Nanobody design against an Ignavibacteria endonuclease domain-containing protein

The target was the endonuclease domain-containing protein from Ignavibacteria bacterium, possibly a single domain of it: MRNPYEQIDMIKIARQMRKKMTPAERKLWERLRGRRLGGFKFLRQHVVRDSIADFYCHELRLIIEVDGEAHQSPIQQERDDERDFQLAAHGYCTVRVSNADVLTDLDAVCERLLDLIYAEIDHLL

The starting nanobody, numbered sequentially rather than by an antibody scheme, was: QVQLVETGGGLVQPGGSLKLSCAASGSISSFIAVGWYRQAPGKQRELVATMLGDYPKISEDSVKGRFTISRDNAKNTVYLQMNSLKPEDTAVYYCNAIGLAGGIQSYWGQGTQVTVSS

The predicted pose of the binder on its target:
Amino acid sequence: MRNPYEQIDMIKIARQMRKKMTPAERKLWERLRGRRLGGFKFLRQHVVRDSIADFYCHELRLIIEVDGEAHQSPIQQERDDERDFQLAAHGYCTVRVSNADVLTDLDAVCERLLDLIYAEIDHLL
Amino acid sequence: QVQLVETGGGLVQPGGSLKLSCAASGSISSFIAVGWYRQAPGKQRELVATMLGDYPKISEDSVKGRFTISRDNAKNTVYLQMNSLKPEDTAVYYCNAIGLAGGIQSYWGQGTQVTVSS
């Protein structure tokens, strides 16, 4: 049985993380906030089930993660894959963007995100 | 239950204009996508235009340059502006909207008649 205080702790942690965004997260946030990307509403450092998403759009059930390092350990990659799988089983889609791409070619990152979003929702019509 | 309501149809002469509206009757917070469809007598329903988030697209070649789709987020309403209307545009026009309510849900209106005749 889940400890009820775990959800309160995660909300508090997410609030602290919003105060300490990385440079890449700050750059991407400026393109996401205020419905600037495709007219969709994104939240930052938002609790989604048992995880804190870097960015989350509830309208799309879309999670965006900014990966900090290009070569994560095999153990960390397995944990990321398991988390993405569990979220997908509950109807969430996770898209990962590299920290370096955000810092060096933010326009291309945003274009790729929009292409993915538009392709997904176009199929629903 | 939530239903979409199309308004703005009617009888118009060739070359005229109409503006269709698609709005929810009831409680729905926002649409992630809207499609306008039309069905002429004896023909299959066809997709005319889509609004994906805030991105408009005209899907039917015969109406490109004449029809424009737009959105008013404050009213959660999507419009189809139809200019330079021709008799072949005569049809019942339907809107289909996609929104989130516990899961992705599709909503259809009952249609509005557009008749282009001299």

All structures and binding outcomes here were computed, not measured.

The first variant, Gly35Arg in CDR1, lowered predicted affinity. Gly35 had only grazed the target's Leu125, whereas arginine formed a salt bridge with target Asp122. However, the pose shifted. Binder residues 50 and 52 gained packing, while Ser30 lost its hydrogen bond to target Glu59 and Ile32 left target Phe40 and Glu59. Accommodating the long side chain probably cost more than the salt bridge returned.

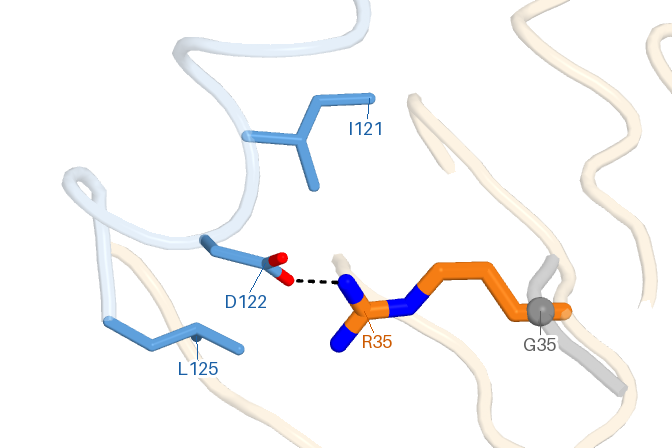
Gly35Arg near target Ile121, Asp122 and Leu125, with the old binder laid onto the new pose, the old side chain gray, the new one orange and target residues blue. Each close-up shows one of several predicted models, with close polar atoms joined by dashes; only those that persist from model to model count as bonds in the text.

For Gly99Ser in CDR3, the model expected binding to rise. Neither residue made steady contact with the target, but binder Ile32 gained packing against target Ile121, and binder Leu100 moved from target His58 to Leu60. Serine, being less flexible than glycine, may have settled the loop into better hydrophobic contact. This became the best design so far.

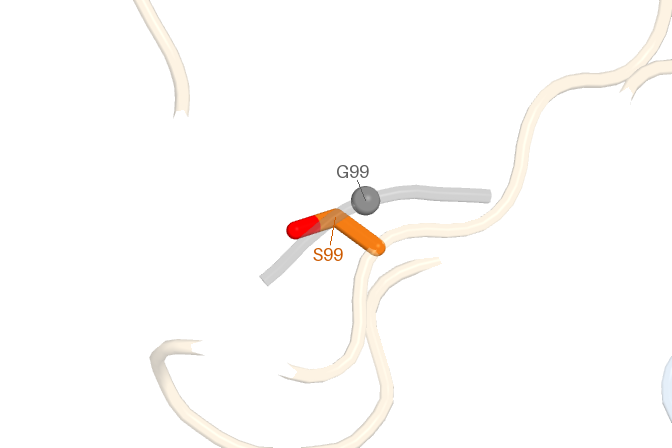
Gly99Ser, with no target residue close enough to draw.

Ile32Val in CDR1 was a predicted improvement and was carried forward. Valine kept all of isoleucine's contacts, with target Phe40, Glu59, Leu60 and Ile121, and binder Ala101 gained packing against target His58. The smaller branched side chain may have fitted this largely hydrophobic patch more comfortably.

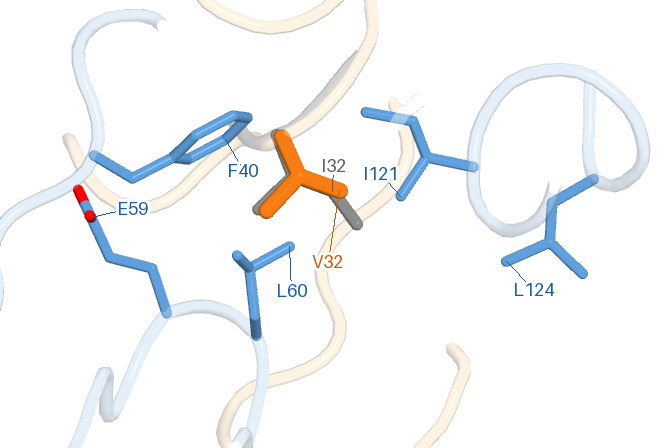
Ile32Val with target Phe40, Glu59, Leu60, Ile121 and Leu124.

With Tyr55Thr in CDR2, binding was expected to be far poorer. Tyr55 had packed against target Tyr118, and without it the model could not place the binder reliably. Threonine was probably too short to replace the broad contact of an aromatic ring.

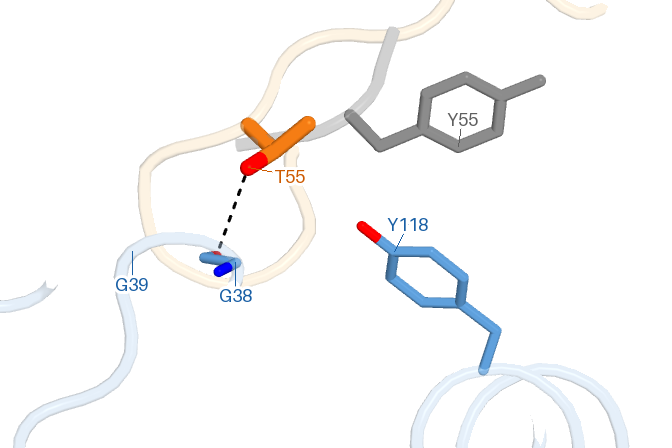
Tyr55Thr with target Gly38, Gly39 and Tyr118.

The next change, Val34Phe + Ala101Gln, left the predicted hold neither tighter nor looser. Binder residue 34 only brushed target Leu125 before and after. Ala101 had packed against target His58 and made a backbone hydrogen bond to target Arg61, while glutamine instead hydrogen-bonded to the backbone and side chain of His58. This may have been an even trade, and neither mutation was kept.

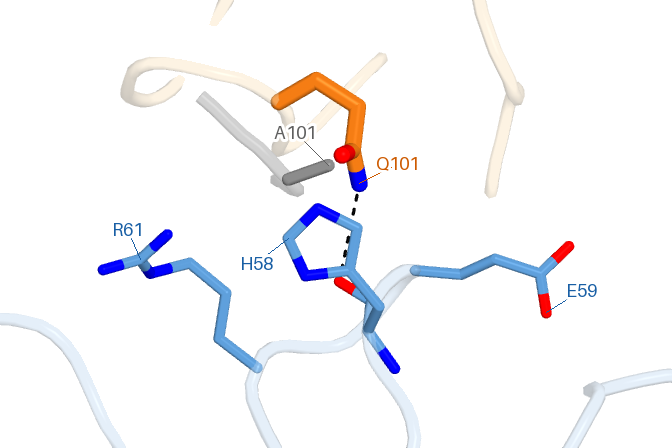
Ala101Gln with target His58, Glu59 and Arg61.

As for Gly53Thr in CDR2, predicted binding suffered badly. Gly53 had lain close to target Gly38, Phe40 and Ile121, and the variant had no dependable binding arrangement. There may have been no room for a branched side chain, or the loop may have needed glycine's backbone freedom.

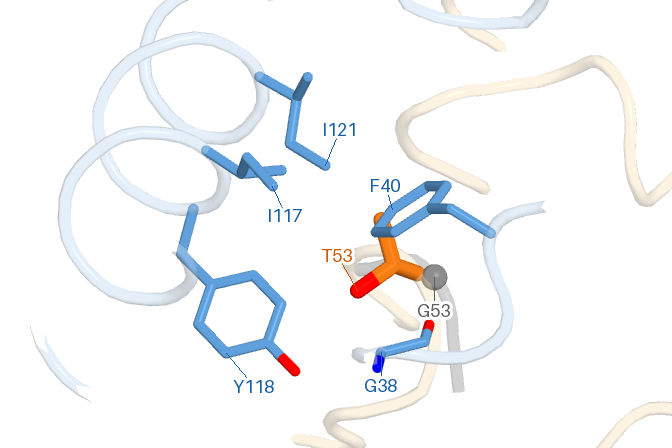
Gly53Thr laid onto the earlier design's pose, with target Gly38, Phe40, Ile117, Tyr118 and Ile121.

Ser29Lys in CDR1 left computed affinity about level and was not kept. Serine had made marginal contact with target Glu59. Lysine could in principle have paired with that acid, but it found no steady partner.

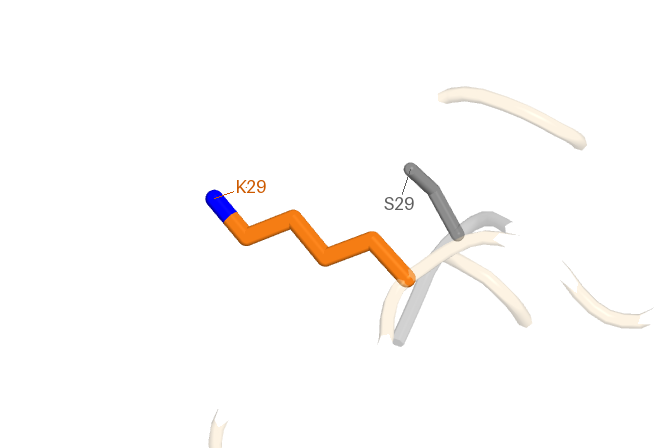
Ser29Lys, with no target residue within drawing range.

For Asp54Val + Ile98Leu, the model expected stronger binding, and the pair gave the new best design so far. In CDR2, Val54 kept the packing against target Gly38 and Gly39 and the backbone hydrogen bond with Gly38, but lost aspartate's bond to the Gly39 backbone. In CDR3, Leu98 stayed against target Leu124 but let go of Leu125. Target Leu125 also lost binder Ala33 and gained framework Leu47, while binder Leu52 left target Asp122. Repacking around the target's terminal leucines may have helped, though this variant alone could not separate the mutations.

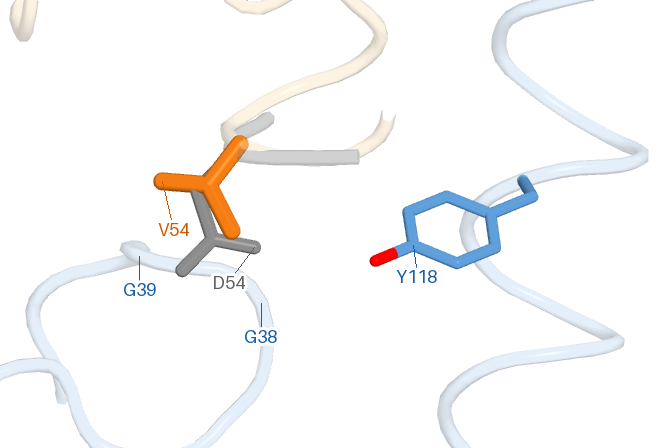
Asp54Val with target Gly38, Gly39 and Tyr118.

Ser29Val was a predicted setback. Serine had skimmed target Arg35 and Glu59, and valine made no lasting contact. Lysine had also lacked contact without a penalty, so the contacts did not explain the drop.

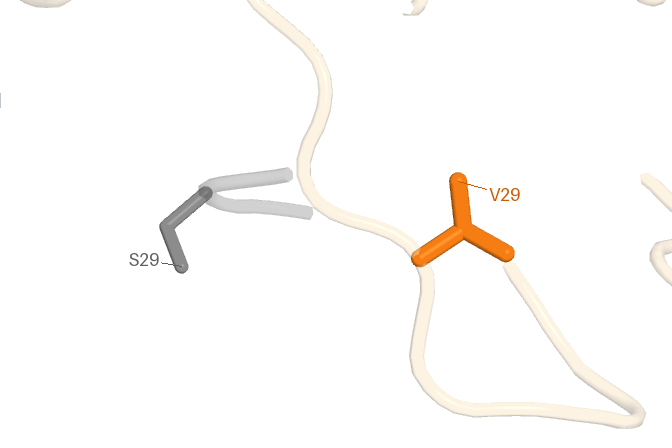
Ser29Val, with the old binder laid onto the new pose and no target residue near enough to draw.

With the reversion Val54Asp, binding was expected to be comparable. Aspartate regained its hydrogen bond to the backbone of target Gly39, while binder Leu100 lost contact with target Leu60. Since undoing this mutation mattered little, Ile98Leu probably supplied the earlier pair's gain. Val54 stayed.

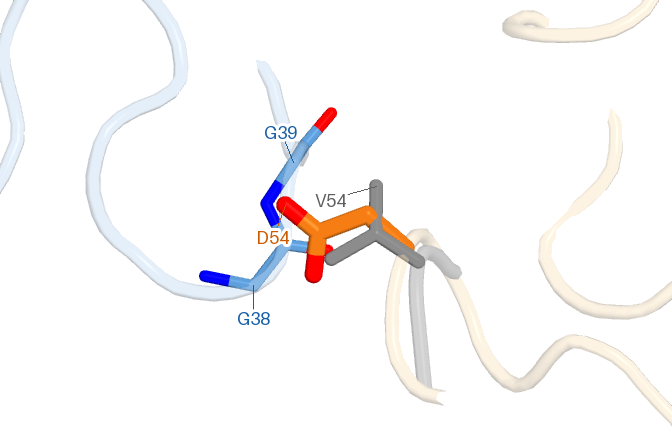
Val54Asp with target Gly38 and Gly39.

Leu98Met + Ala101Gln made the predicted hold much looser. Leu98 had packed against target Leu124, and Ala101 had engaged target His58 and Arg61, but the variant could not be positioned with confidence. Gln101 had been tolerated in an earlier pair, which cast suspicion on the more flexible methionine without isolating it.

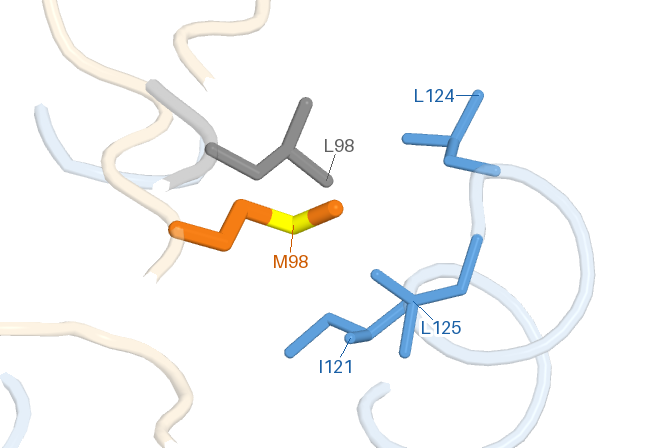
Leu98Met with target Ile121, Leu124 and Leu125.

In the case of Tyr55Pro + Leu100Val, modelled binding suffered severely. Tyr55 had rested against target Tyr118, and Leu100 against target Leu60 and Leu124, and no reliable pose remained. Losing the ring matched the Tyr55Thr result, but proline's rigid backbone or valine's shorter reach could also have contributed.

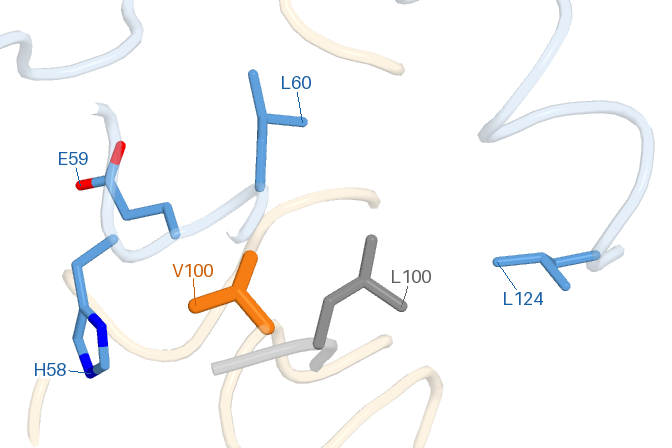
Leu100Val laid onto the earlier design's pose, with target His58, Glu59, Leu60 and Leu124.

Leu52Tyr in CDR2 left predicted affinity roughly flat and was not adopted. Tyrosine retained leucine's packing against target Tyr118 and Ile121, reached target Asp122 and Leu125, and hydrogen-bonded to Asp122. Binder Leu47 meanwhile lost Leu125, which may have offset these additions.

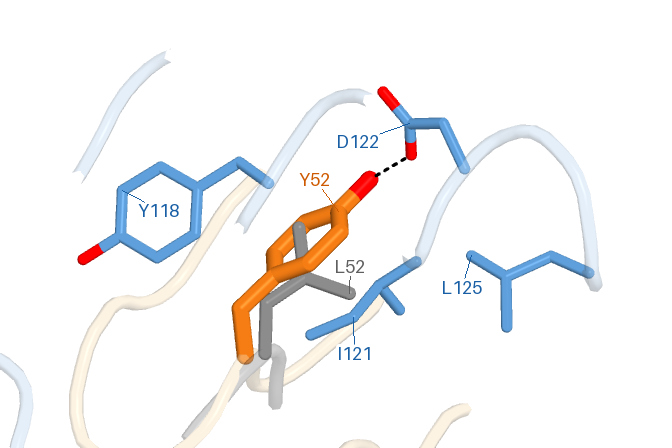
Leu52Tyr with target Tyr118, Ile121, Asp122 and Leu125.

For Val54Leu, the model expected binding to hold, and valine was retained. Leucine made the same packing against target Gly38 and Gly39 and the same backbone bond with Gly38. With aspartate, valine and leucine performing alike, the backbone seemed to matter more here than the side chain.

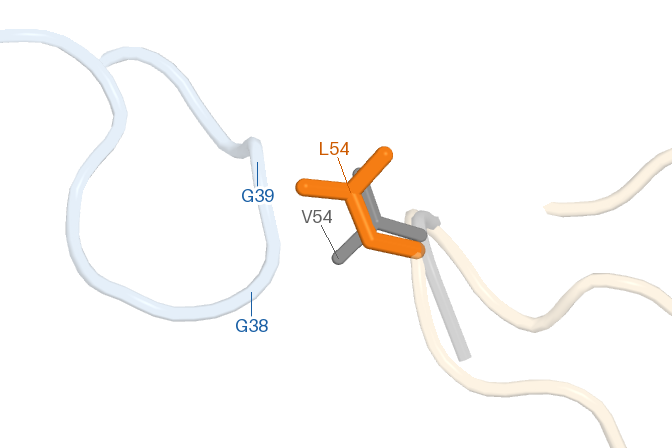
Val54Leu with target Gly38 and Gly39.

Leu98Pro was a major predicted setback. Leucine had packed against target Leu124, and the proline variant gave no trustworthy complex. Proline lacks both leucine's reach and a backbone NH, so it may have removed that contact and distorted the base of CDR3.

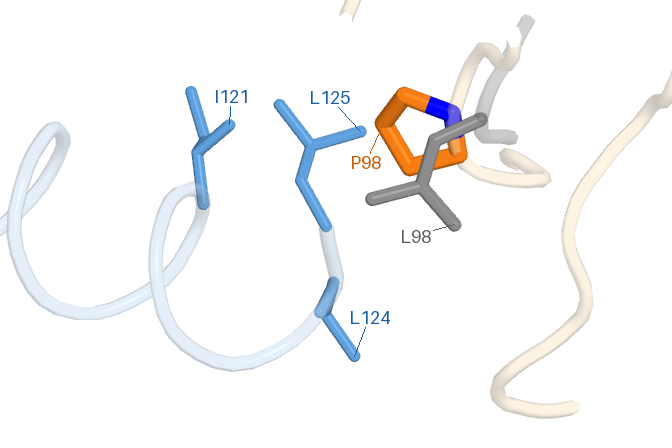
Leu98Pro with target Ile121, Leu124 and Leu125.

With Ala33Phe + Val54Ser, binding was expected to be much poorer. Ala33 had lightly touched target Ile121 and Leu125, and Val54 had lain against target Gly38 and Gly39, but the variant's placement was uncertain. Given the earlier tolerance at position 54, crowding by phenylalanine was the likelier cause, although serine was never tested alone.

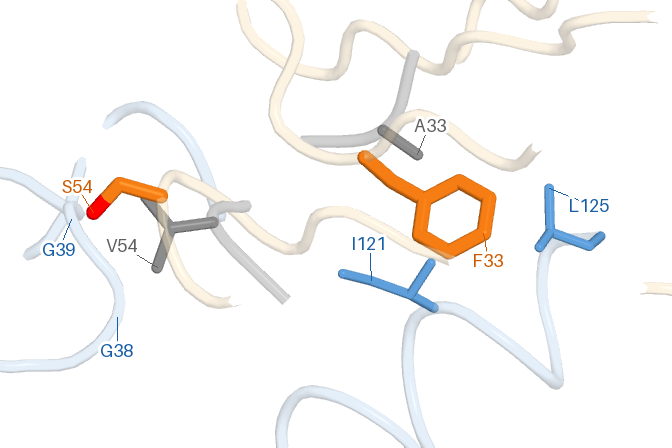
Ala33Phe + Val54Ser with target Gly38, Gly39, Ile121 and Leu125.

Leu52Val loosened the predicted hold. Valine still packed against target Tyr118 and Ile121, while binder Leu47 lost target Leu125. Tyr52 had incurred the same loss without a penalty, but had reached Leu125 itself. The shorter valine offered no such compensation and may have filled the site less well.

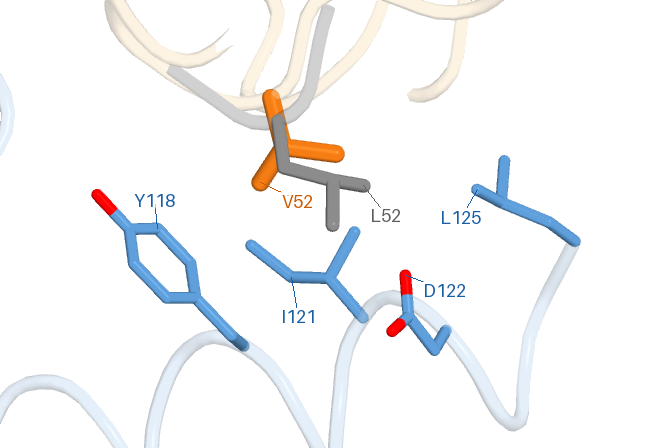
Leu52Val with target Tyr118, Ile121, Asp122 and Leu125.

With Ala33Tyr, predicted binding suffered heavily. Tyrosine packed against target Leu125, which alanine had only grazed, but binder Leu47 and Thr50 both lost that residue, and binder Lys57 lost its salt bridge with target Asp122. The ring probably crowded out these contacts, in line with the suspicion about Phe33.

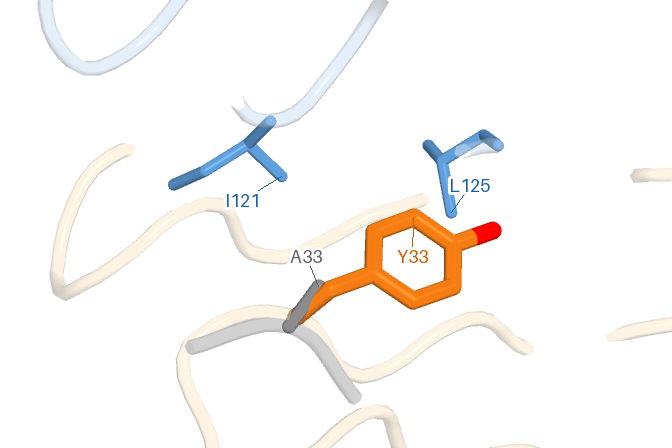
Ala33Tyr with target Ile121 and Leu125.

The best design overall carried Ile32Val + Asp54Val + Ile98Leu + Gly99Ser. It was predicted to bind far better than the start, with a confidently modelled interface.

Its sequence was: QVQLVETGGGLVQPGGSLKLSCAASGSISSFVAVGWYRQAPGKQRELVATMLGVYPKISEDSVKGRFTISRDNAKNTVYLQMNSLKPEDTAVYYCNALSLAGGIQSYWGQGTQVTVSS

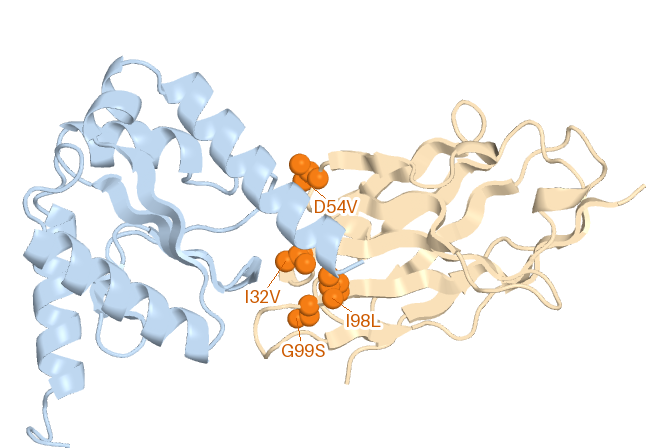
The final complex, with the target pale blue, the binder pale orange and side chains that differ from the start as orange spheres.

The predictions favored well-fitted hydrophobic side chains against the target's C-terminal helix and neighboring residues. Binder position 32 suited valine, against target Phe40, Glu59, Leu60 and Ile121. Position 52 suited leucine or tyrosine, against target Tyr118 and Ile121, and position 55 appeared to need its aromatic ring against Tyr118. In CDR3, Leu98, Leu100 and Ile104 covered target Leu124, with Leu100 also reaching Leu60, and the noncontacting position 99 preferred serine to glycine. Binder Leu47 and Thr50 held target Leu125. The polar links ran from binder Lys57 to target Asp122, from the backbone of binder Ala101 to target Arg61, and from the backbone of the tolerant position 54 to target Gly38.

The predictions favored keeping binder positions 33, 35 and 53 small, and avoiding valine at 29 and 52, threonine at 55 and proline at 98. New salt bridges and hydrogen bonds brought no predicted gain when they came at the expense of existing packing.